Side-chain changes in a nanobody against a halobacterial UBC core domain protein

The target was a UBC core domain-containing protein from Halobacteria: MDEELSKTKMQKQVGDLESSPLPNQYGWELEEDGLNLFVTLPCPKDGTAYELKVNFDNFPQQAPSYQFTEKWPNCPNINEDKGICIDGTRECYTAFNHDERREDWDPDRFNLTTTLQKIYHLMRK

The starting binder was this nanobody, numbered sequentially along its chain: EVQLQASGGGLVQAGGSLRLSCAASRSDFSMYVSGWYRQAPGKQRELVASITDEGSTKYPDSVKGRFAISRDNAENTVYLQMNSLKPEDTAVYYCNTIDSDYRLFWGQGTQVTVSS

A model of the two together, with the target as the first chain:
């Protein structure tokens, strides 16, 4: 996969996210470094900052990977041992021998904006 | 497929008011977080208001106190009340929404022109 193509596609995703109502509404802070996007997410329950790393290696051929960089929130479907396995995350299509699920990845259906909102919604629970 | 219909634009004199509407095409659609944006010629699109399903709102300083976003869940409609309009508010206004399944939908734009 051409790293420059992945970077260009990543930048489109980040631009779409910045155009959405989510970062302004919820106080998300974004920082790009190569093929990584670091998102600071204030916990909706108590304001504690969590840093989420989104990795775009081989994107859009594969889904981005979503992992907290140090501490992990205590919430459903977010597990340090298994990662974040939901629609739109790499972990959902490659973990536990899910080879048949690789074809379920669809970059036109699943994107950075909607996947981050799903993760953030889980953090509210 | 759900379509968002933005309407209510038009020509208004400075100091005037307009109310924009953004309605979903289906009654079984759920608006989770919605936004109003504007784009003037040659400029990037900018957010001017956002609202959550719980009613929490946010505005940039450029419109705070003049614009008010509101929602009607029964009609699946989000409104933008624009008061004390200035010529620099002239733009195409767009709405978007994220539904309960976290899908992002955009409406077509509606032109707002504020004459001096």
């Amino acid at each position: 996969m051409d790293e420059e193509l992945s970077k260009t596609k990543m930048q489109k995703q980040v631009g779409d996210l910045e155009s959405s109502p989510l970062p302004n509404q919820y106080g998300w802070e974004l920082e790009e470094d190569g093929l990584n996007l670091f998102v600071t997410l204030p916990c909706p329950k108590d304001g504690t900052a969590y840093e989420l790393k989104v990795n775009f290696d081989n994107f859009p051929q594969q889904a981005p990977s979503y992992q907290f960089t140090e501490k992990w929130p205590n919430c459903p479907n977010i597990n340090e041992d298994k990662g974040i396995c939901i629609d739109g995350t790499r972990e959902c299509y490659t973990a536990f021998n899910h080879d048949e699920r690789r074809e379920d990845w669809d970059p036109d259906r699943f994107n950075l904006t909607t996947t981050l909102q799903k993760i953030y919604h889980l953090m509210r629970k | 497929e759900v379509q968002l219909q933005a309407s209510g634009g038009g020509l208004v004199q400075a100091g005037g008011s307009l109310r924009l509407s953004c309605a979903a095409s289906r009654s079984d659609f759920s608006m989770y977080v919605s936004g109003w944006y504007r784009q003037a010629p040659g400029k990037q699109r900018e957010l001017v208001a956002s609202i959550t399903d719980e009613g929490s709102t946010k505005y940039p300083d450029s419109v705070k106190g003049r614009f008010a976003i509101s929602r009607d869940n029964a009609e699946n409609t989000v409104y933008l009340q624009m008061n004390s309009l200035k010529p620099e508010d002239t733009a195409v206004y767009y709405c978007n929404t994220i539904d309960s399944d976290y899908r992002l939908f955009w409406g077509q734009g509606t032109q707002v022109t504020v004459s001096s």

All structures and binding effects described here were computed, and none was measured.

1. The first step was V33N in the binder's CDR1, where valine rested against target P21 and L22. Computed binding went down, and valine stayed. The variant could not be placed reliably, but a polar amide was probably a poor partner for those two nonpolar side chains.

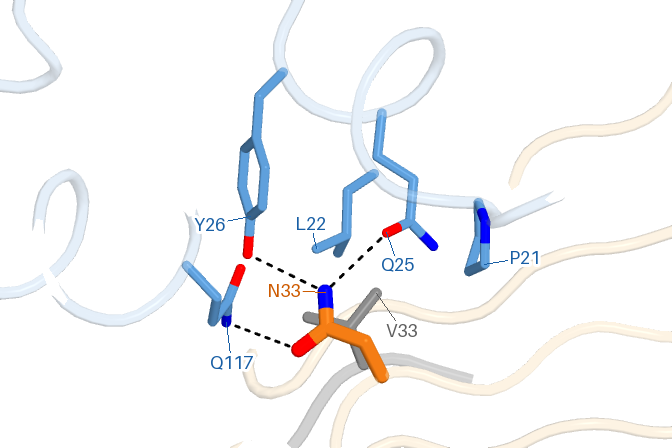
V33N beside target P21, L22, Q25 and Y26, with the old side chain gray, the new one orange and target residues blue. The close-ups each come from a single predicted structure, whose polar contacts are dashed; the text counts only contacts that most of the models share.

2. V33F put an aromatic ring in place of the same valine, next to target P21 and L22. Predicted affinity fell, so the starting design remained the incumbent. No dependable pose emerged. Since phenylalanine is also hydrophobic, size or shape seemed to matter here too.

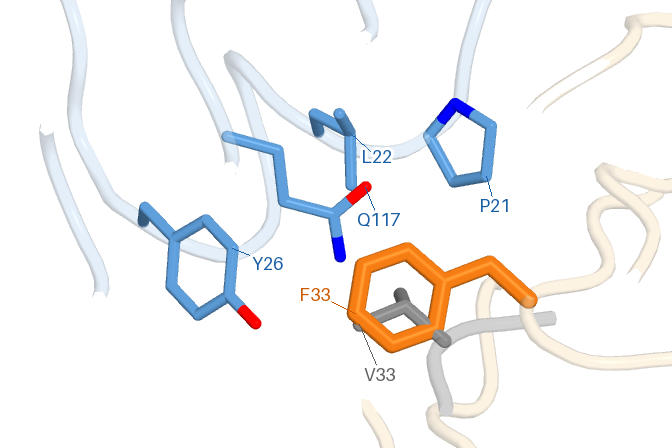
V33F with target P21, L22, Y26 and Q117.

3. In CDR2, S50G removed a serine side chain that hydrogen-bonded to target Q25. The change was predicted to be deleterious and was dropped. The binding geometry was left uncertain, though losing that bond and loosening the backbone were both plausible costs.

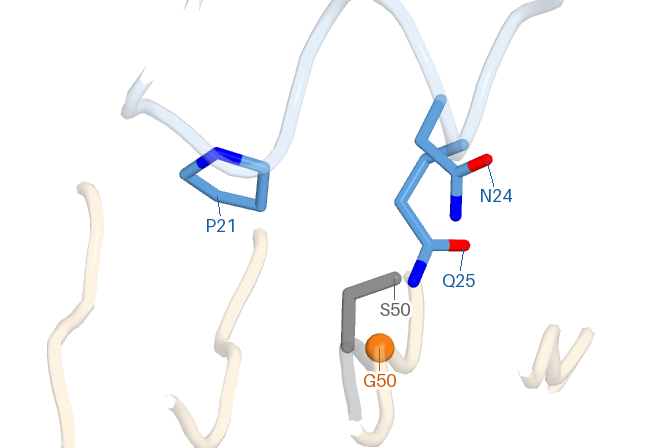
S50G with target P21, N24 and Q25.

4. S50T exchanged the same serine, the partner of target Q25, for threonine. Predicted affinity rose, and this design became the incumbent. T50 kept the hydrogen bond and also packed against target P21 and Q25, while binder Y32 gained a hydrogen bond to target Y26. The extra methyl group probably filled a small gap while the hydroxyl went on doing its job.

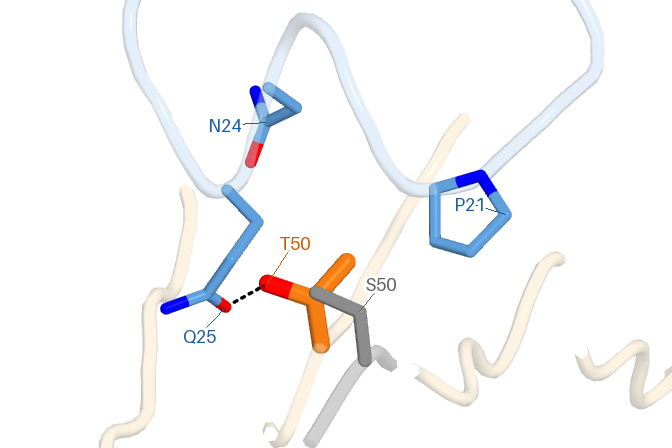
S50T with target P21, N24 and Q25.

5. This step combined V33I with S56Y in CDR2. In the incumbent, V33 touched target P21, L22, Q25 and Y26, and S56 hydrogen-bonded to Q25. Computed binding went down sharply, and neither change was kept. There was no trustworthy model of the complex. Either larger side chain might have crowded the area around Q25, but their effects could not be separated.

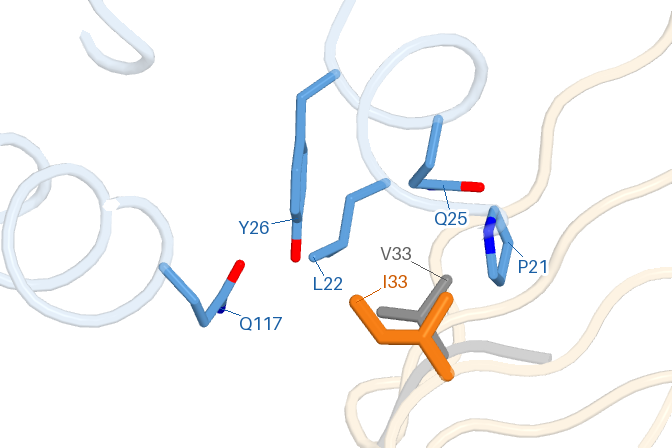
V33I with target P21, L22, Q25 and Y26.

6. V33W placed tryptophan where valine lay among target P21, L22, Q25 and Y26. Predicted affinity fell steeply, and the incumbent stood. No reliable contacts could be assigned, but the indole was probably far too large for a space that suited valine.

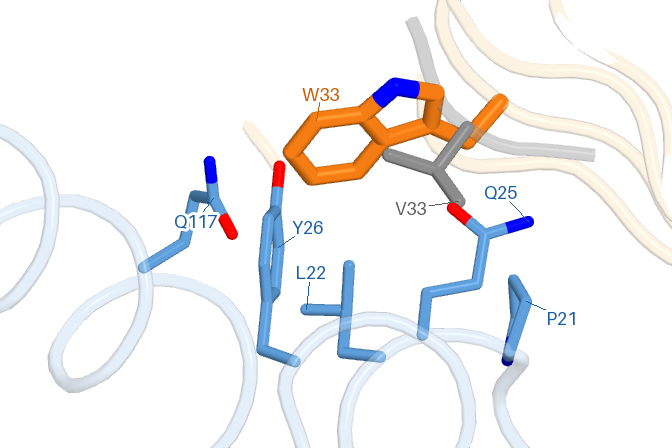
V33W with target P21, L22, Q25 and Y26.

7. Y102D and L104T came together in CDR3. The tyrosine had lain against target T114, Q117 and K118, and the leucine against target S20. The pair was predicted to be strongly deleterious and was discarded. The variant had no well-defined placement. Burying a carboxylate or giving up leucine's nonpolar contact could each have been responsible.

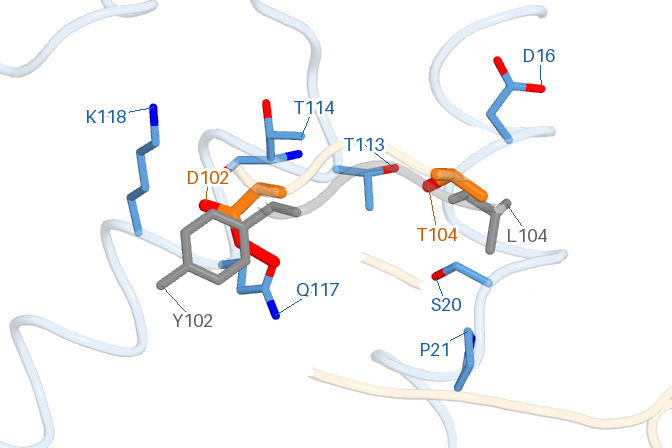
Y102D and L104T with target S20, T113, T114, Q117 and K118.

8. Y32F took the hydroxyl off a CDR1 tyrosine that hydrogen-bonded to target Y26 and Q117 and also leaned on Q117. Computed binding was about unchanged, and the incumbent kept its tyrosine. F32 lost both hydrogen bonds but held the packing against Q117, suggesting that the ring supplied most of this residue's value.

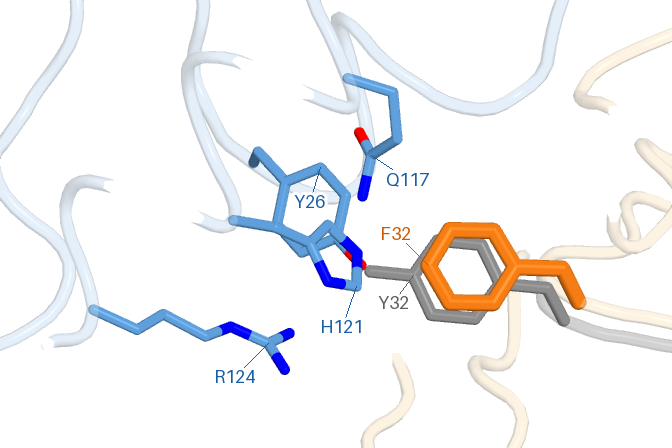
Y32F with target Y26, Q117, H121 and R124.

9. T52D replaced a CDR2 threonine in contact with target Q25 and Y26. Computed binding went up, and the change was carried forward. D52 packed against Q25 and hydrogen-bonded to it, while binder S56 now bonded to Q25 through its backbone instead of its side chain. A carboxylate is a good acceptor for a glutamine amide, so a better polar network was a possible explanation.

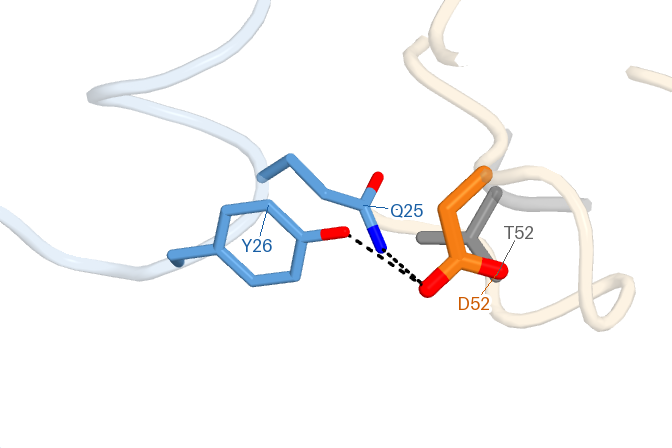
T52D with target Q25 and Y26.

10. Y102A cut the CDR3 tyrosine lying on target T114, Q117 and K118 back to a methyl group. It was predicted to be beneficial and entered the incumbent. A102 sat against target T113 and T114, and the wider interface shifted. The backbones of binder I51 and D99 gained hydrogen bonds to target Q25 and Q117, respectively, and binder Y32 reached target L22. In exchange, hydrogen bonds were lost from binder Y32 to Q117, binder Y37 to the target S19 backbone, and binder D52 to Q25. The smaller residue may have let the loop settle closer to the target helix.

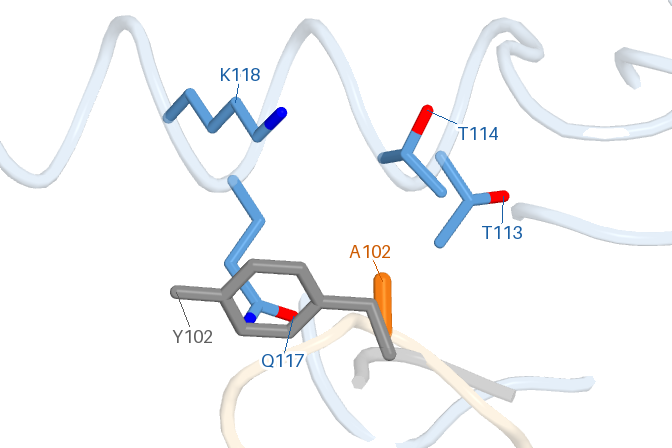
Y102A with target T113, T114, Q117 and K118.

11. V33P introduced proline at the valine contacting target P21, L22, Q25 and Y26. A large fall in predicted affinity followed, and valine was retained. The pose was unresolved. Proline is close to valine in size, but it restricts the backbone and lacks an amide hydrogen, which may have distorted the end of CDR1.

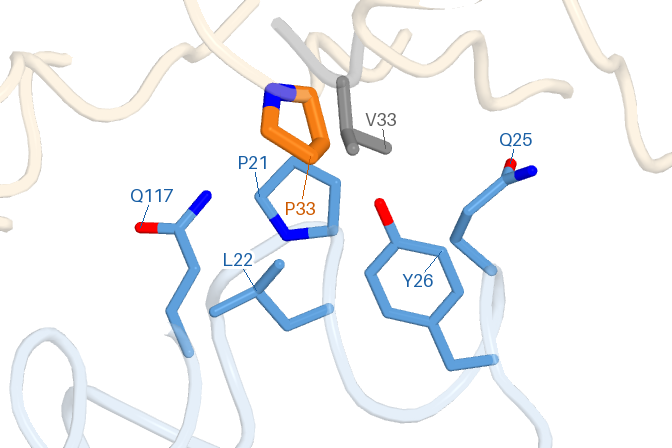
V33P with target P21, L22, Q25 and Y26.

12. T50D and D53R were paired in CDR2. T50 had packed against target P21 and Q25 and hydrogen-bonded to Q25, whereas D53 only grazed target Y26 and R124. Computed binding went down a long way, leaving the incumbent in place. No convincing arrangement was found. A charge beside P21 or an arginine near the positive R124 could have been costly, but neither was tested alone.

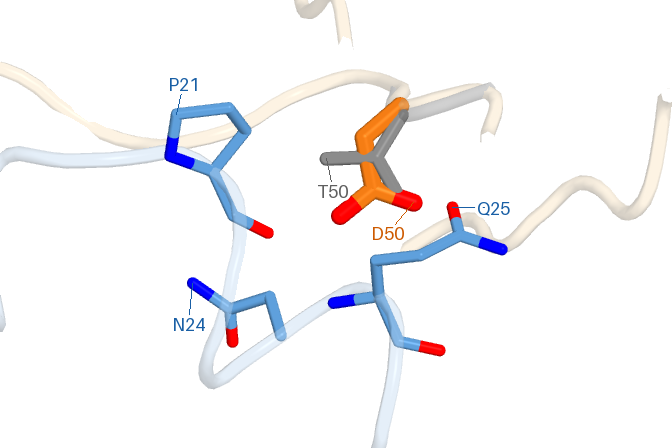
T50D, laid onto the earlier design's pose, with target P21, N24 and Q25.

13. Y32F returned, this time with I98P in CDR3. Y32 had touched target L22 and Q117 and hydrogen-bonded to target Y26, and I98 had rested on target P21 and L22. Predicted affinity fell markedly, and both changes were set aside. F32 kept only the Q117 contact, while P98 touched P21, L22 and target T113. Backbone hydrogen bonds from binder I51 to target Q25 and from binder D99 and S100 to Q117 disappeared, although binder M31, Y37 and D52 gained hydrogen bonds. Proline reshaping CDR3 was the likelier cause, since Y32F alone had been neutral, albeit in an earlier incumbent.

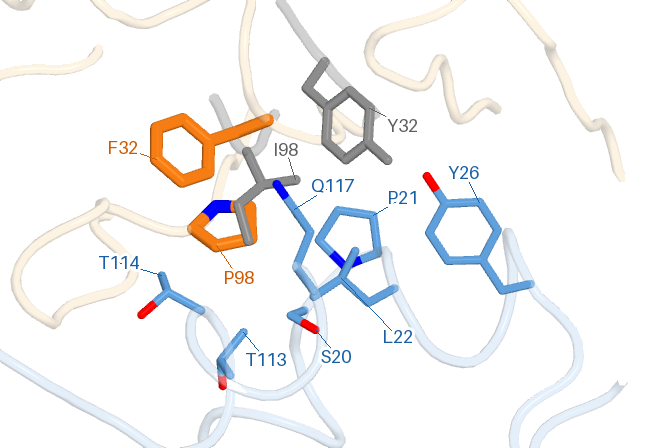
I98P and Y32F with target P21, L22, Y26, T113 and Q117.

14. Y32Q substituted a flexible amide for the ring that met target L22, Y26 and Q117. This was predicted to be deleterious, so tyrosine stayed. Q32 made only marginal contact with Q117, and binder D99 and S100 lost their backbone hydrogen bonds to that residue. Given the earlier tolerance of phenylalanine, an aromatic ring appeared to help hold this region together.

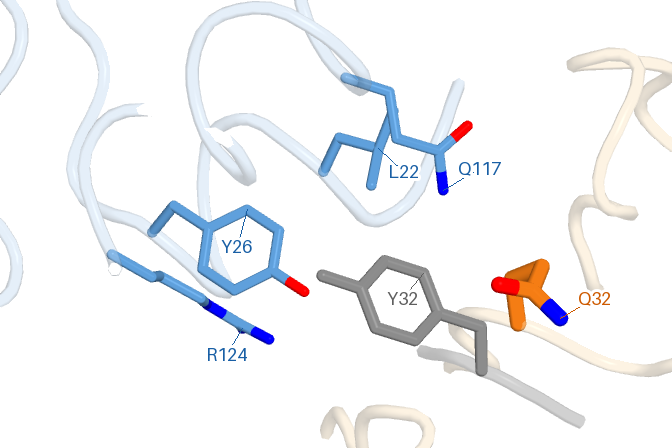
Y32Q with target L22, Y26, Q117 and R124.

15. S34N in CDR1 was combined with S100W in CDR3. S34 had only brushed target P21, and S100 had bonded to target Q117 through its backbone. Predicted affinity rose, and both changes were adopted. N34 remained at the fringe, while W100 kept the backbone bond and added packing against target H121. Binder Y32 also gained packing with target Y26, and binder A102 with Q117. The contacts pointed toward the broad indole surface as the reason, but neither change was isolated.

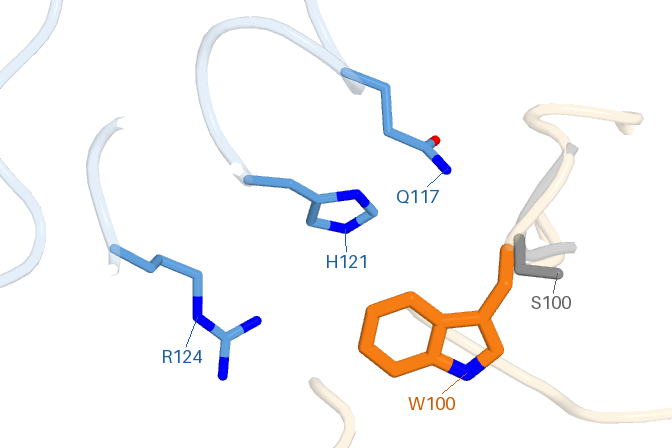
S100W with target Q117, H121 and R124.

16. D99Y replaced a CDR3 aspartate whose backbone hydrogen-bonded to target Q117. Computed binding went down, and aspartate was kept. Y99 preserved the bond, but binder A102 lost its contact with Q117. That small difference did not clearly explain the result.

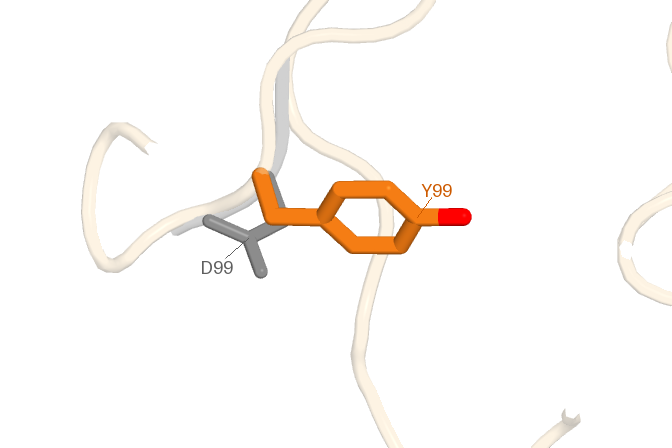
A close-up of D99Y in the binder.

The best design came from step 15 and carried S34N, S50T, T52D, S100W and Y102A. Its predicted affinity was far above that of the start, and its interface was modelled with confidence.

Its sequence was: EVQLQASGGGLVQAGGSLRLSCAASRSDFSMYVNGWYRQAPGKQRELVATIDDEGSTKYPDSVKGRFAISRDNAENTVYLQMNSLKPEDTAVYYCNTIDWDARLFWGQGTQVTVSS

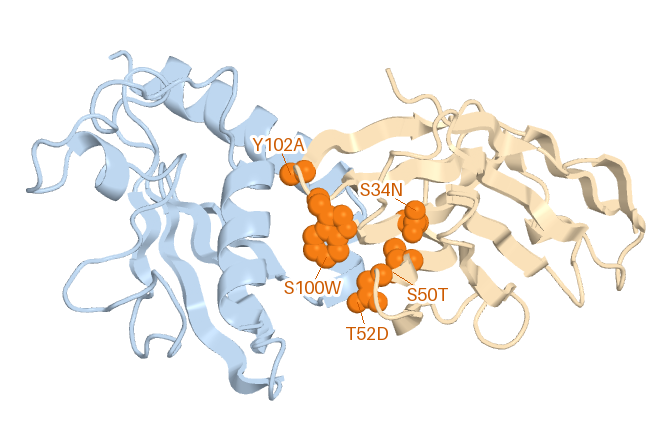
The whole final complex, with the target pale blue, the binder pale orange and side chains that differ from the start shown as orange spheres.

The predictions favored a binder fitted closely to two largely helical stretches of the target, S19 to Y26 and T113 to R124. On the first, target P21 and L22 were covered by the compact hydrophobic side chains of binder V33 and I98, and valine was preferred to every alternative tried at 33. Target Q25 was a hub for hydrogen bonds from binder T50 and the backbones of I51 and S56. Aspartate was favored at binder position 52, which in the final model hydrogen-bonded to target Y26.

On the second stretch, the predictions favored an aromatic ring at binder position 32, a small nonpolar residue at 102, and a CDR3 backbone able to bond to target Q117 from positions 99 and 100. Binder W100, adopted together with N34, covered target H121, and the acidic binder residues D53 and E54 formed salt bridges with target R124.

Computed binding went down with asparagine, large rings or proline at binder position 33, glycine at 50, glutamine at 32 and tyrosine at 99. The pairs V33I with S56Y, Y102D with L104T, T50D with D53R, and Y32F with I98P were also strongly disfavored by the predictions, although that warning applied to the combinations and not necessarily to each member.